The starting design was a 63-residue helical minibinder, modelled against a bacterial acetyltransferase of the GNAT family.

Target: MQSNLKIKLLADCPEYISPLAYLWFNELGKAWIPNASVERAKETYRTHANKDIMPMTFVAIYENKPIAMASLREDDGIGNHFSPYLGSLIVHPDYRRRGIGELLINLVKQQAKVMGHDKLYLIALDPTLPSWYTRLGWKYIGMDKLYHHPVTVMEIEL

Starting binder: MTFEEAFEKIVSLSEEMNDRERKGALLVLALLQLKAPEEEAEFLSEVASEWFEESAKVEEENQ

Predicted complex (target, then binder):
């Protein structure tokens, strides 16, 4: 059976909204987000499944399963005026450290550049992630809060 | 250029690529998939899986 690695916009594969909502919940939501639920995540990704406007979501699909996603969106819920943001960057644990996260980051960067932006922002909830983002060229610009969690705010030139 | 010609060129170049160049090629493959008709996107997805699976093998050897 031939393996494949497909890259799609979520708008073009809405059947993956449900499994991606479960992936988000298991890898990020239940640990960090108060009142997180799979049902709320499904609604979020329904609204993040756009083609030509933010928020929009790229999905990596391997052997017919969605294994990763990343979104380009106007904000990340922290009430500052930085925009746009890379958000919802999640890679299934079994497929980490194989370049998928970096691929999706680069797709979001390319899309933000095409839409006319000069910079892209992110927040990092996990305090171990900023060093990885720095190796990818992101710069620390400050700390903020999401709910009760300190987050690292970073930017990259496009 | 046909898809077969593009594939042959990509394979030839990949034998000379360093890690940064390989990541760039994978990005181009992903961008092409996003715009290509279904049959062409399926072919490109098969090419991308080979590079993705080779990356996993390299990581295992470097542990």
């Amino acid at each position: 059976m031939q393996s494949n690695l497909k890259i799609k916009l979520l708008a073009d594969c809405p059947e993956y909204i449900s499994p991606l909502a479960y992936l988000w919940f298991n890898e990020l939501g239940k640990a960090w987000i108060p009142n997180a639920s799979v049902e709320r995540a499904k609604e979020t990704y329904r609204t993040h499944a756009n083609k030509d406007i933010m928020p929009m979501t790229f999905v990596a699909i391997y052997e017919n399963k969605p294994i990763a996603m990343a979104s380009l969106r106007e904000d990340d819920g922290i009430g500052n005026h930085f925009s746009p943001y890379l958000g919802s960057l999640i890679v299934h644990p079994d497929y980490r450290r194989r370049g998928i996260g970096e691929l999706l980051i680069n797709l979001v960067k390319q899309q933000a550049k095409v839409m006319g932006h000069d910079k892209l922002y992110l927040i990092a909830l996990d305090p171990t992630l900023p060093s990885w983002y720095t190796r990818l060229g992101w710069k620390y610009i400050g700390m903020d809060k999401l709910y009760h969690h300190p987050v690292t705010v970073m930017e990259i030139e496009l | 250029m046909t898809f077969e010609e593009a594939f042959e060129k990509i394979v030839s170049l990949s034998e000379e690529m360093n890690d940064r160049e390989r990541k760039g090629a994978l990005l181009v493959l992903a961008l092409l998939q996003l715009k290509a008709p279904e049959e062409e996107a399926e072919f490109l997805s098969e090419v991308a899986s080979e590079w993705f699976e080779e990356s996993a093998k390299v990581e295992e050897e470097n542990q």

The binder's second helix laid L26, L27, A30, L31 and L34 across a largely hydrophobic patch around target I7, F58, L103 and L107, with binder K23 forming a salt bridge to target E102. Its third helix followed the target's N-terminal segment and set F52 among target L5, Y62, I67, Y95, R98 and I100.

All structures and effects on binding described here were predicted by computer, not measured in a laboratory. Each design was made from the best one so far, the incumbent, and compared with it.

## Design 1

L27P with E53L ranked far lower than the start, and no reliable pose emerged. L27 had rested against target L103, N106 and L107, while E53 had hydrogen-bonded to target S3 and Y62. Proline probably disrupted the second helix, and leucine cannot make those hydrogen bonds, so either replacement could have been responsible.

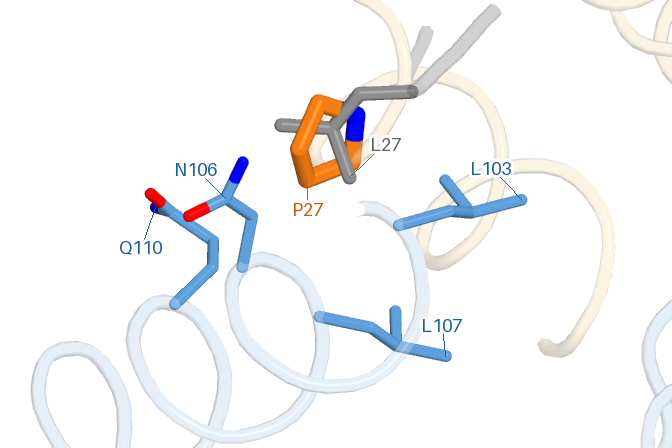
L27P beside target L103, N106, L107 and Q110, with the old side chain gray, the new one orange and target residues blue. The close-ups each come from a single predicted structure, whose polar contacts are dashed; some don't hold up in repeat predictions, and the text doesn't count them.

## Design 2

F7R with E46K outperformed the start in silico and became the incumbent. Position 7, in the first helix, had no stable target contact either way, and K46 lay against target Q2 as the glutamate had. Elsewhere, binder F3 reached target Q2 and binder S49 gained a hydrogen bond to target S3, while binder L31 left target Q110. A better fit along the target's N-terminus may have helped, but neither replacement was isolated.

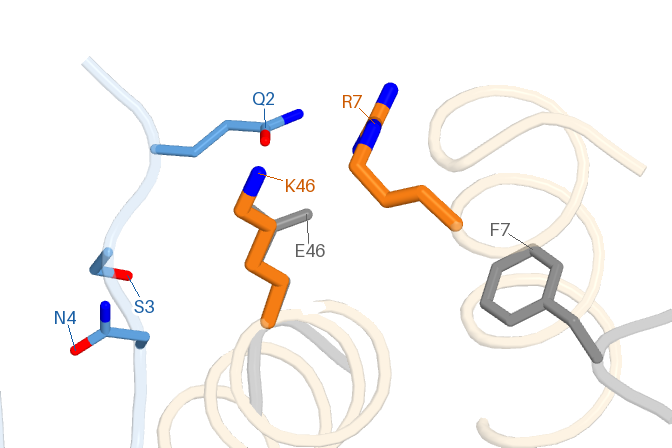
E46K and F7R, with target Q2, S3 and N4.

## Design 3

The predicted effect of S49D with E60Q was strongly negative, and the binder could not be placed with confidence. S49 had sat against target S3 and N4, hydrogen-bonding to S3, whereas E60 in the tail had no lasting contact. A larger, charged group at position 49 is the likelier cause.

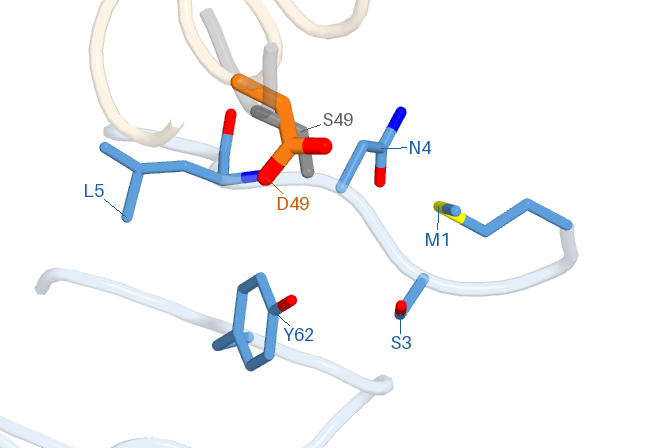
S49D near target S3, N4, L5 and Y62.

## Design 4

S14R, K23L and W51F together ranked higher and were carried forward. L23 gave up the lysine's salt bridge but lay against target G99 and E102, and in a shifted pose binder R20 paired with E102 instead. Binder A30 and A48 lost touch with target L103 and L5, respectively. Adding nonpolar contact while retaining a charge pair plausibly helped, although positions 14 and 51, both off the interface, may have contributed.

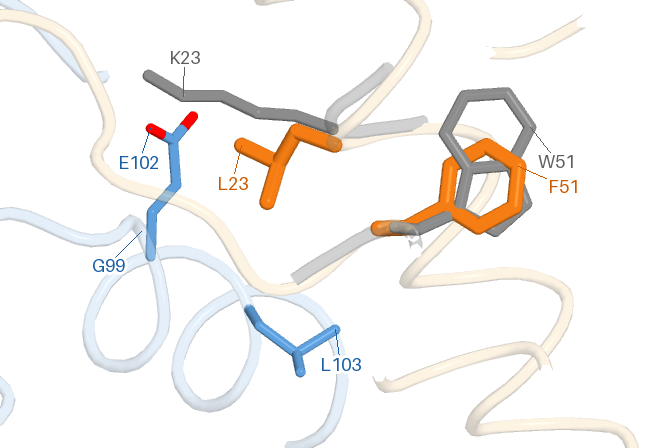
K23L and W51F, with target G99, E102 and L103.

## Design 5

K46T with E50T underperformed badly in silico and gave no dependable pose. K46 had leaned on target Q2, which E50 only grazed. Such modest contacts hardly explain the drop, but threonine is β-branched and a poor helix former, so the pair may have destabilized the third helix.

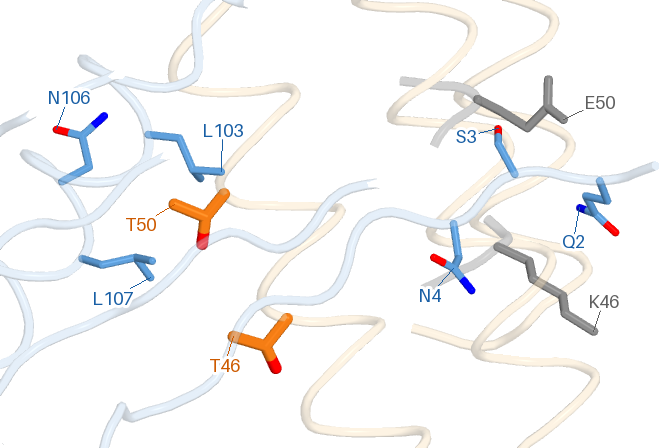
K46T and E50T overlaid on the earlier pose, with target Q2, S3 and N4.

## Design 6

E54D ranked about level with the incumbent and was not kept. Neither side chain at this third-helix position engaged the target steadily, so shortening it while keeping the charge apparently mattered little.

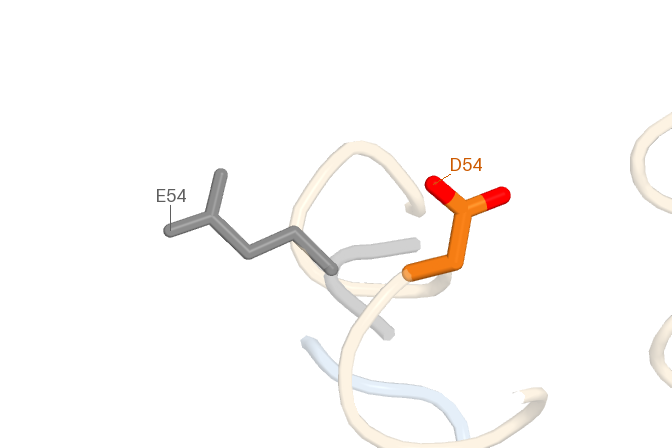
E54D, with the old binder laid onto the new pose and no target residue near enough to draw.

## Design 7

A30M ranked far lower. Alanine had fitted against target I7 and L107, while methionine reached L5, K6, I7 and L103. Binder E42 and S45 gained contacts, but binder Q33 lost its hydrogen bond to the backbone of target L5. The longer side chain probably crowded a spot where the second helix needed to lie close, despite touching more of the target.

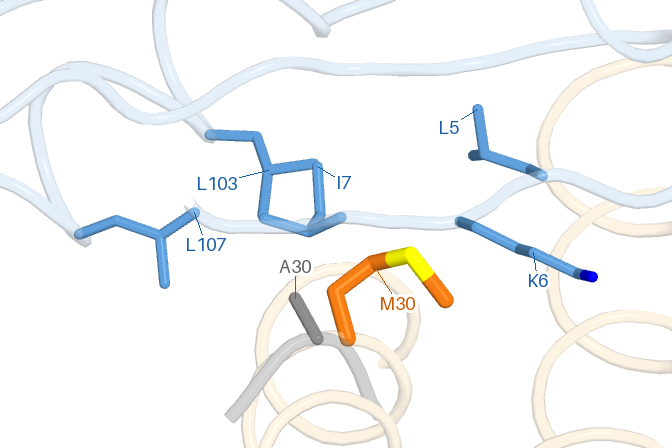
A30M among target L5, K6, I7, L103 and L107.

## Design 8

Combining F3K, E16K and E54Y had a large negative predicted effect and left no trustworthy pose. None of these positions had a steady target contact in the incumbent, so the interface does not explain the result. Losing the hydrophobic F3 might have disturbed the binder's own fold.

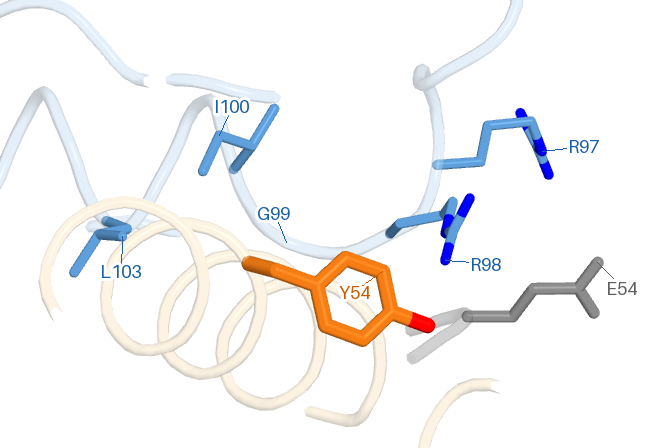
E54Y overlaid on the earlier pose, with target R97, R98, G99 and I100.

## Design 9

L31Y, E59N and E61G left the ranking essentially unchanged, and the incumbent stayed. L31 had contacted target L107, whereas tyrosine only brushed Q110. Binder L34 picked up L107, perhaps compensating, and binder L26 left target L103. In the tail, N59 lost a salt bridge to target R135 and G61 lost contact with target L129, suggesting that those interactions counted for little.

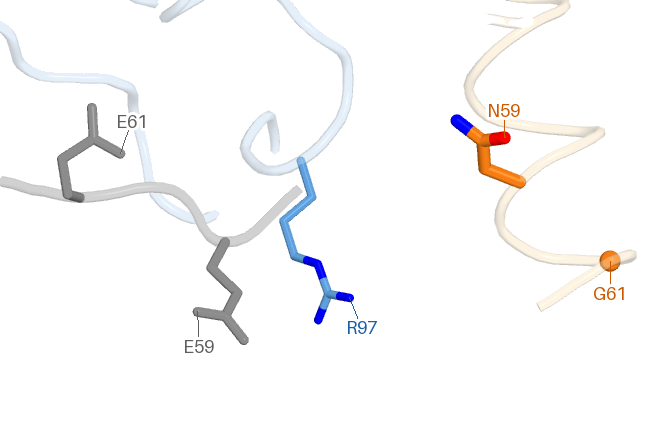
E59N and E61G near target R97, with the old binder laid onto the new pose.

## Design 10

A30V, F52H and E59D sharply underperformed the incumbent in silico. V30 kept alanine's partners, but H52 lost target Y62, I67 and Y95, and D59 traded the salt bridge with target R135 for contact with R97. The pose shifted, breaking the links from binder R20 to target E102 and binder Q33 to target L5. Polar histidine probably suited the hydrophobic pocket poorly, though valine's bulk may also have hurt.

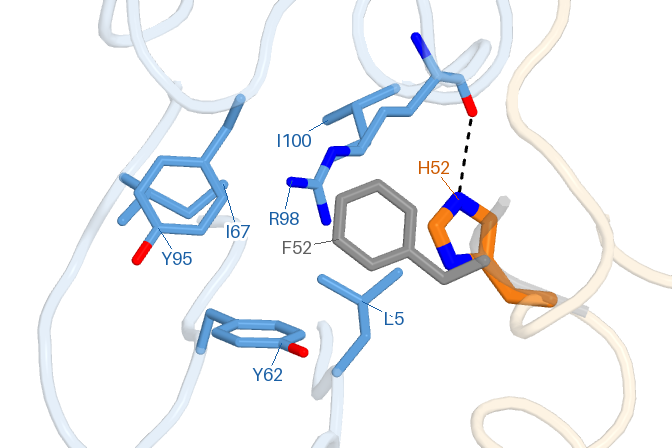
F52H among target L5, Y62, I67, Y95, R98 and I100.

## Design 11

S45Y with E53W ranked far lower, with no convincing placement on the target. S45 had lain against target K6 and shared a backbone hydrogen bond with L5, while E53 only skimmed target R98 in that model. Backbones so close together probably left little room for tyrosine, although tryptophan added bulk too.

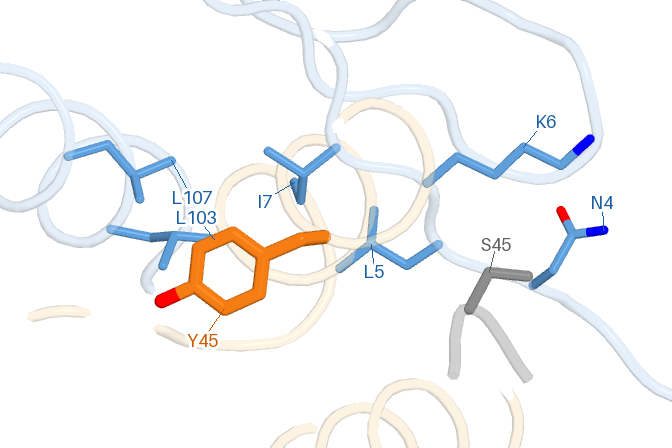
S45Y overlaid on the earlier pose, with target N4, L5, K6 and I7.

## Design 12

For L23Y, A48P and Q63M, the predicted effect was strongly negative, and the pose became uncertain. L23 had contacted target G99 and E102, A48 had lightly touched target L5, and Q63 had met target L89 and hydrogen-bonded to Y133. Proline within the third helix is the leading suspect, but it was not tested alone.

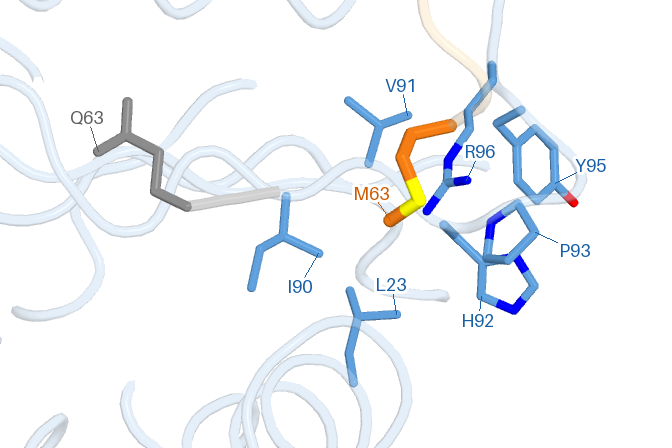
Q63M overlaid on the earlier pose, with target V91, H92, P93 and R96.

## Design 13

E16K alone ranked higher and became the incumbent. Neither residue at this first-helix position held a target contact, and binder L26 and F52 lost touch with target L103 and I100, respectively, so the contacts do not explain the gain. The charge reversal may have acted within the binder or at longer range. It also pointed to F3K, E54Y or the combination as the trouble in design 8.

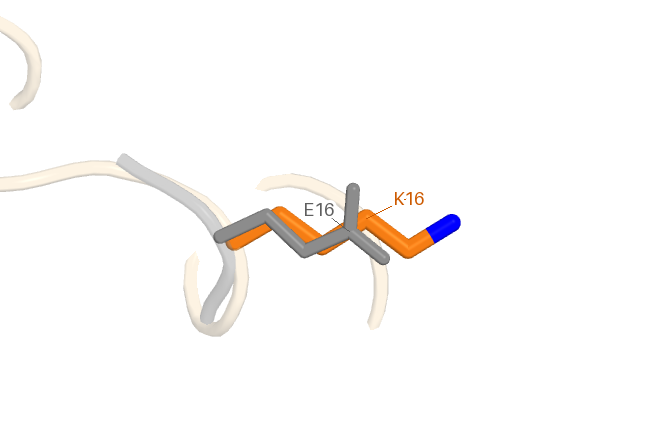
E16K, with no target residue close enough to draw.

## Design 14

A48D with E50Q underperformed by a wide margin in silico and yielded no reliable complex. A48 had rested on target L5, while E50 scarcely reached target Q2. Pressing a carboxylate against leucine is costly, which makes A48D the more plausible cause.

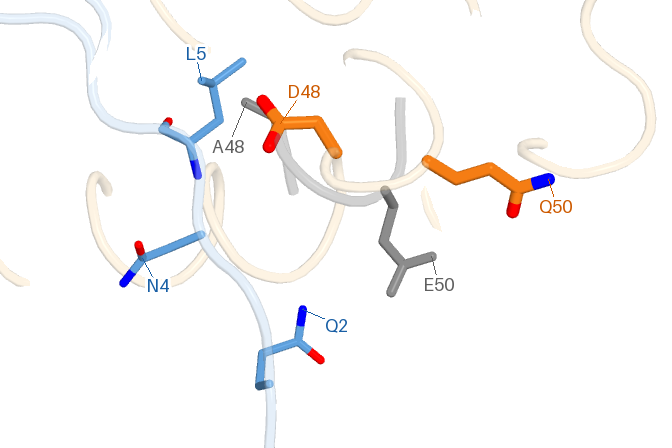
A48D and E50Q overlaid on the earlier pose, with target Q2, N4 and L5.

## Design 15

S49D with E60D ranked lower. D49 exchanged serine's hydrogen bond to the backbone of target S3 for one to Y62, and binder E53 lost its bond to S3 and its packing against Y62. E60 had hydrogen-bonded to the target backbone at R97, G99, I100 and G101, whereas D60 formed a salt bridge with R97. Either rearrangement could have caused the decline.

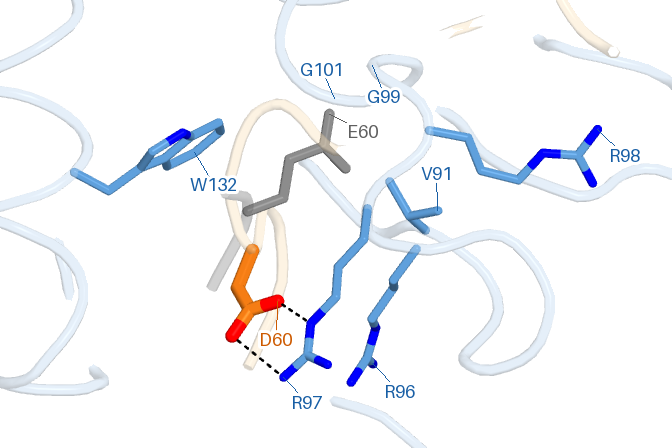
E60D with target R96, R97, G99, G101 and W132.

## Design 16

The predicted effect of E60D alone was neutral, and it was not adopted. D60 held no stable contact, giving up the backbone hydrogen bonds and target W132, while binder F52 regained target I100. That tail network therefore seemed dispensable, implicating S49D in design 15 and, by extension, design 3.

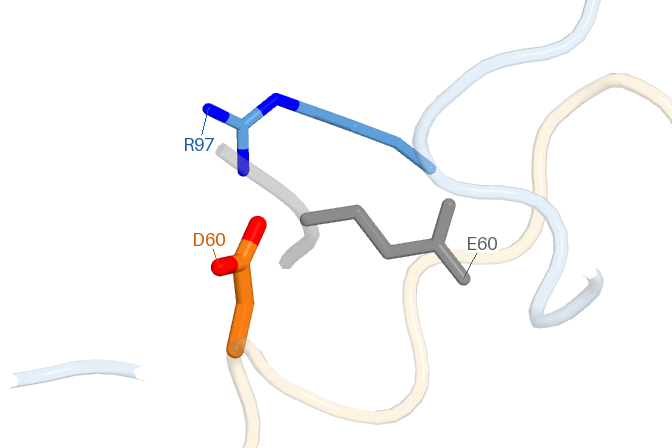
E60D near target R97, with the old binder laid onto the new pose.

## Design 17

L23N with K46R underperformed in silico. N23 hydrogen-bonded to target E102 and R46 to target Q2, but position 23 no longer touched target G99. Binder R20 also lost its salt bridge, binder F3 left target Q2, and binder E53 lost its bond to target S3. The new hydrogen bonds apparently did not repay these losses, consistent with a preference for leucine at 23, though K46R may share the blame.

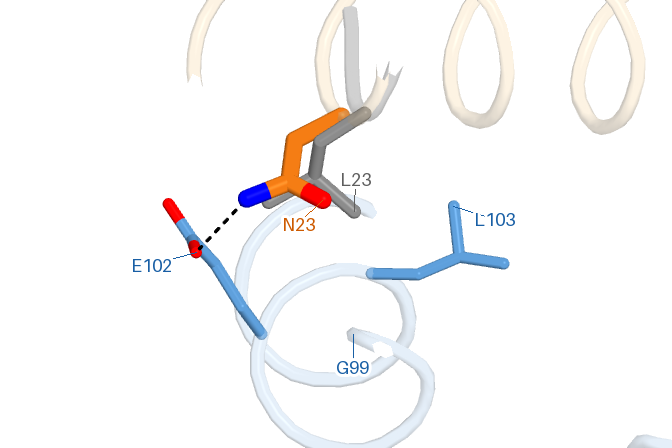
L23N beside target G99, E102 and L103.

## Design 18

S45L with E53D had a strongly negative predicted effect, and no pose could be trusted. Leucine may have obstructed the close approach of binder position 45 to target L5 and K6. The shorter aspartate may also have failed to reach target S3 and Y62, the hydrogen-bond partners of E53.

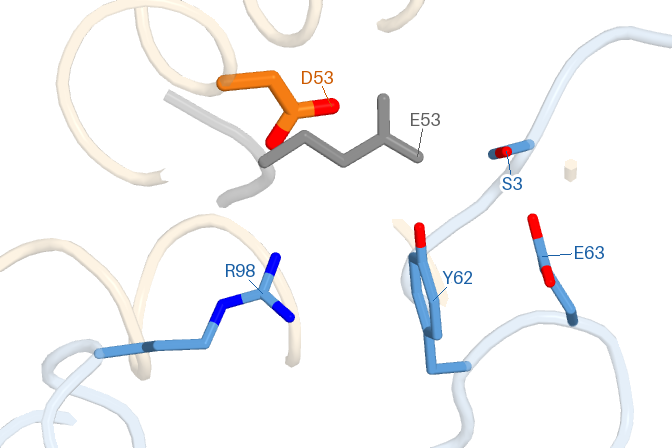
E53D overlaid on the earlier pose, with target S3, Y62, E63 and R98.

## Design 19

S45T with E59A ranked far lower, and the binder adopted a different pose. T45 lost serine's contacts with target L5 and K6, and A59 lost a backbone hydrogen bond to target W132. Since position 59 had changed without penalty in design 9, the branched threonine is the likelier cause.

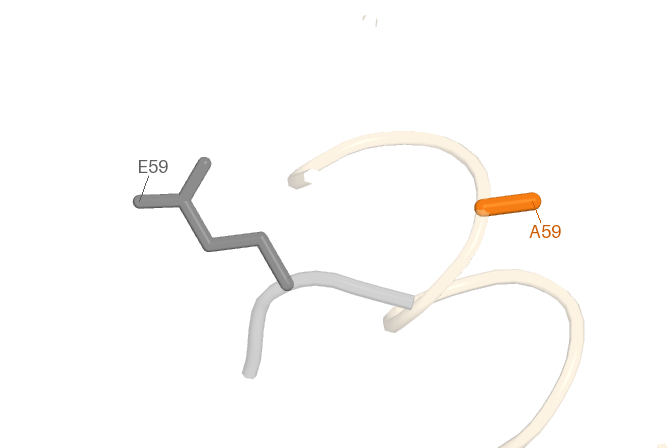
E59A, with the old binder laid onto the new pose and no target residue within drawing range.

## The best design and what the predictions favored

Design 13 finished best, carrying F7R, S14R, E16K, K23L, E46K and W51F. It ranked far higher than the start, and its interface was predicted with confidence.

Final binder: MTFEEAREKIVSLREKMNDRERLGALLVLALLQLKAPEEEAEFLSKVASEFFEESAKVEEENQ

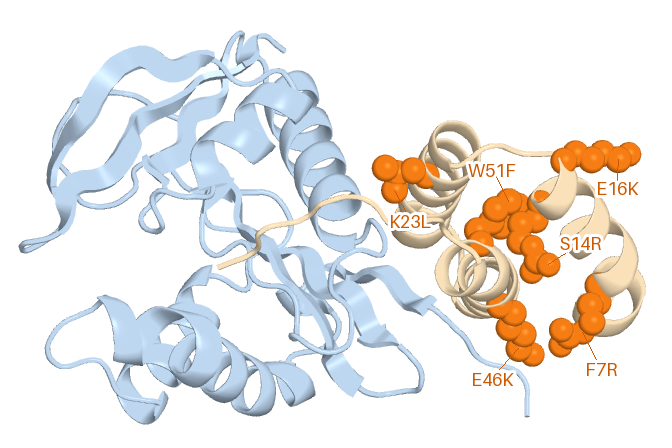
The final complex, with the target pale blue, the binder pale orange and side chains that differ from the start as orange spheres.

The predictions favored a nonpolar second-helix face, with L27, a small A30 and L34 covering the patch around target I7, L103 and L107, and Q33 hydrogen-bonding to the target backbone. At its edge, they favored binder L23 alongside R20, which paired with target E102. On the third helix, they favored small residues at 45, 48 and 49 against the target's N-terminal segment, phenylalanine at 52 in the hydrophobic pocket, and glutamate at 53 reaching target S3 and Y62. Lysine at binder position 16 helped without direct contact, while the tail contacts appeared negotiable.

The clearest thing to avoid was a bulky methionine at binder position 30. Less directly, because they came paired with other replacements, the predictions argued against proline in the interface helices, anything larger than serine at 45, aspartate at 48 or 49, and histidine at 52.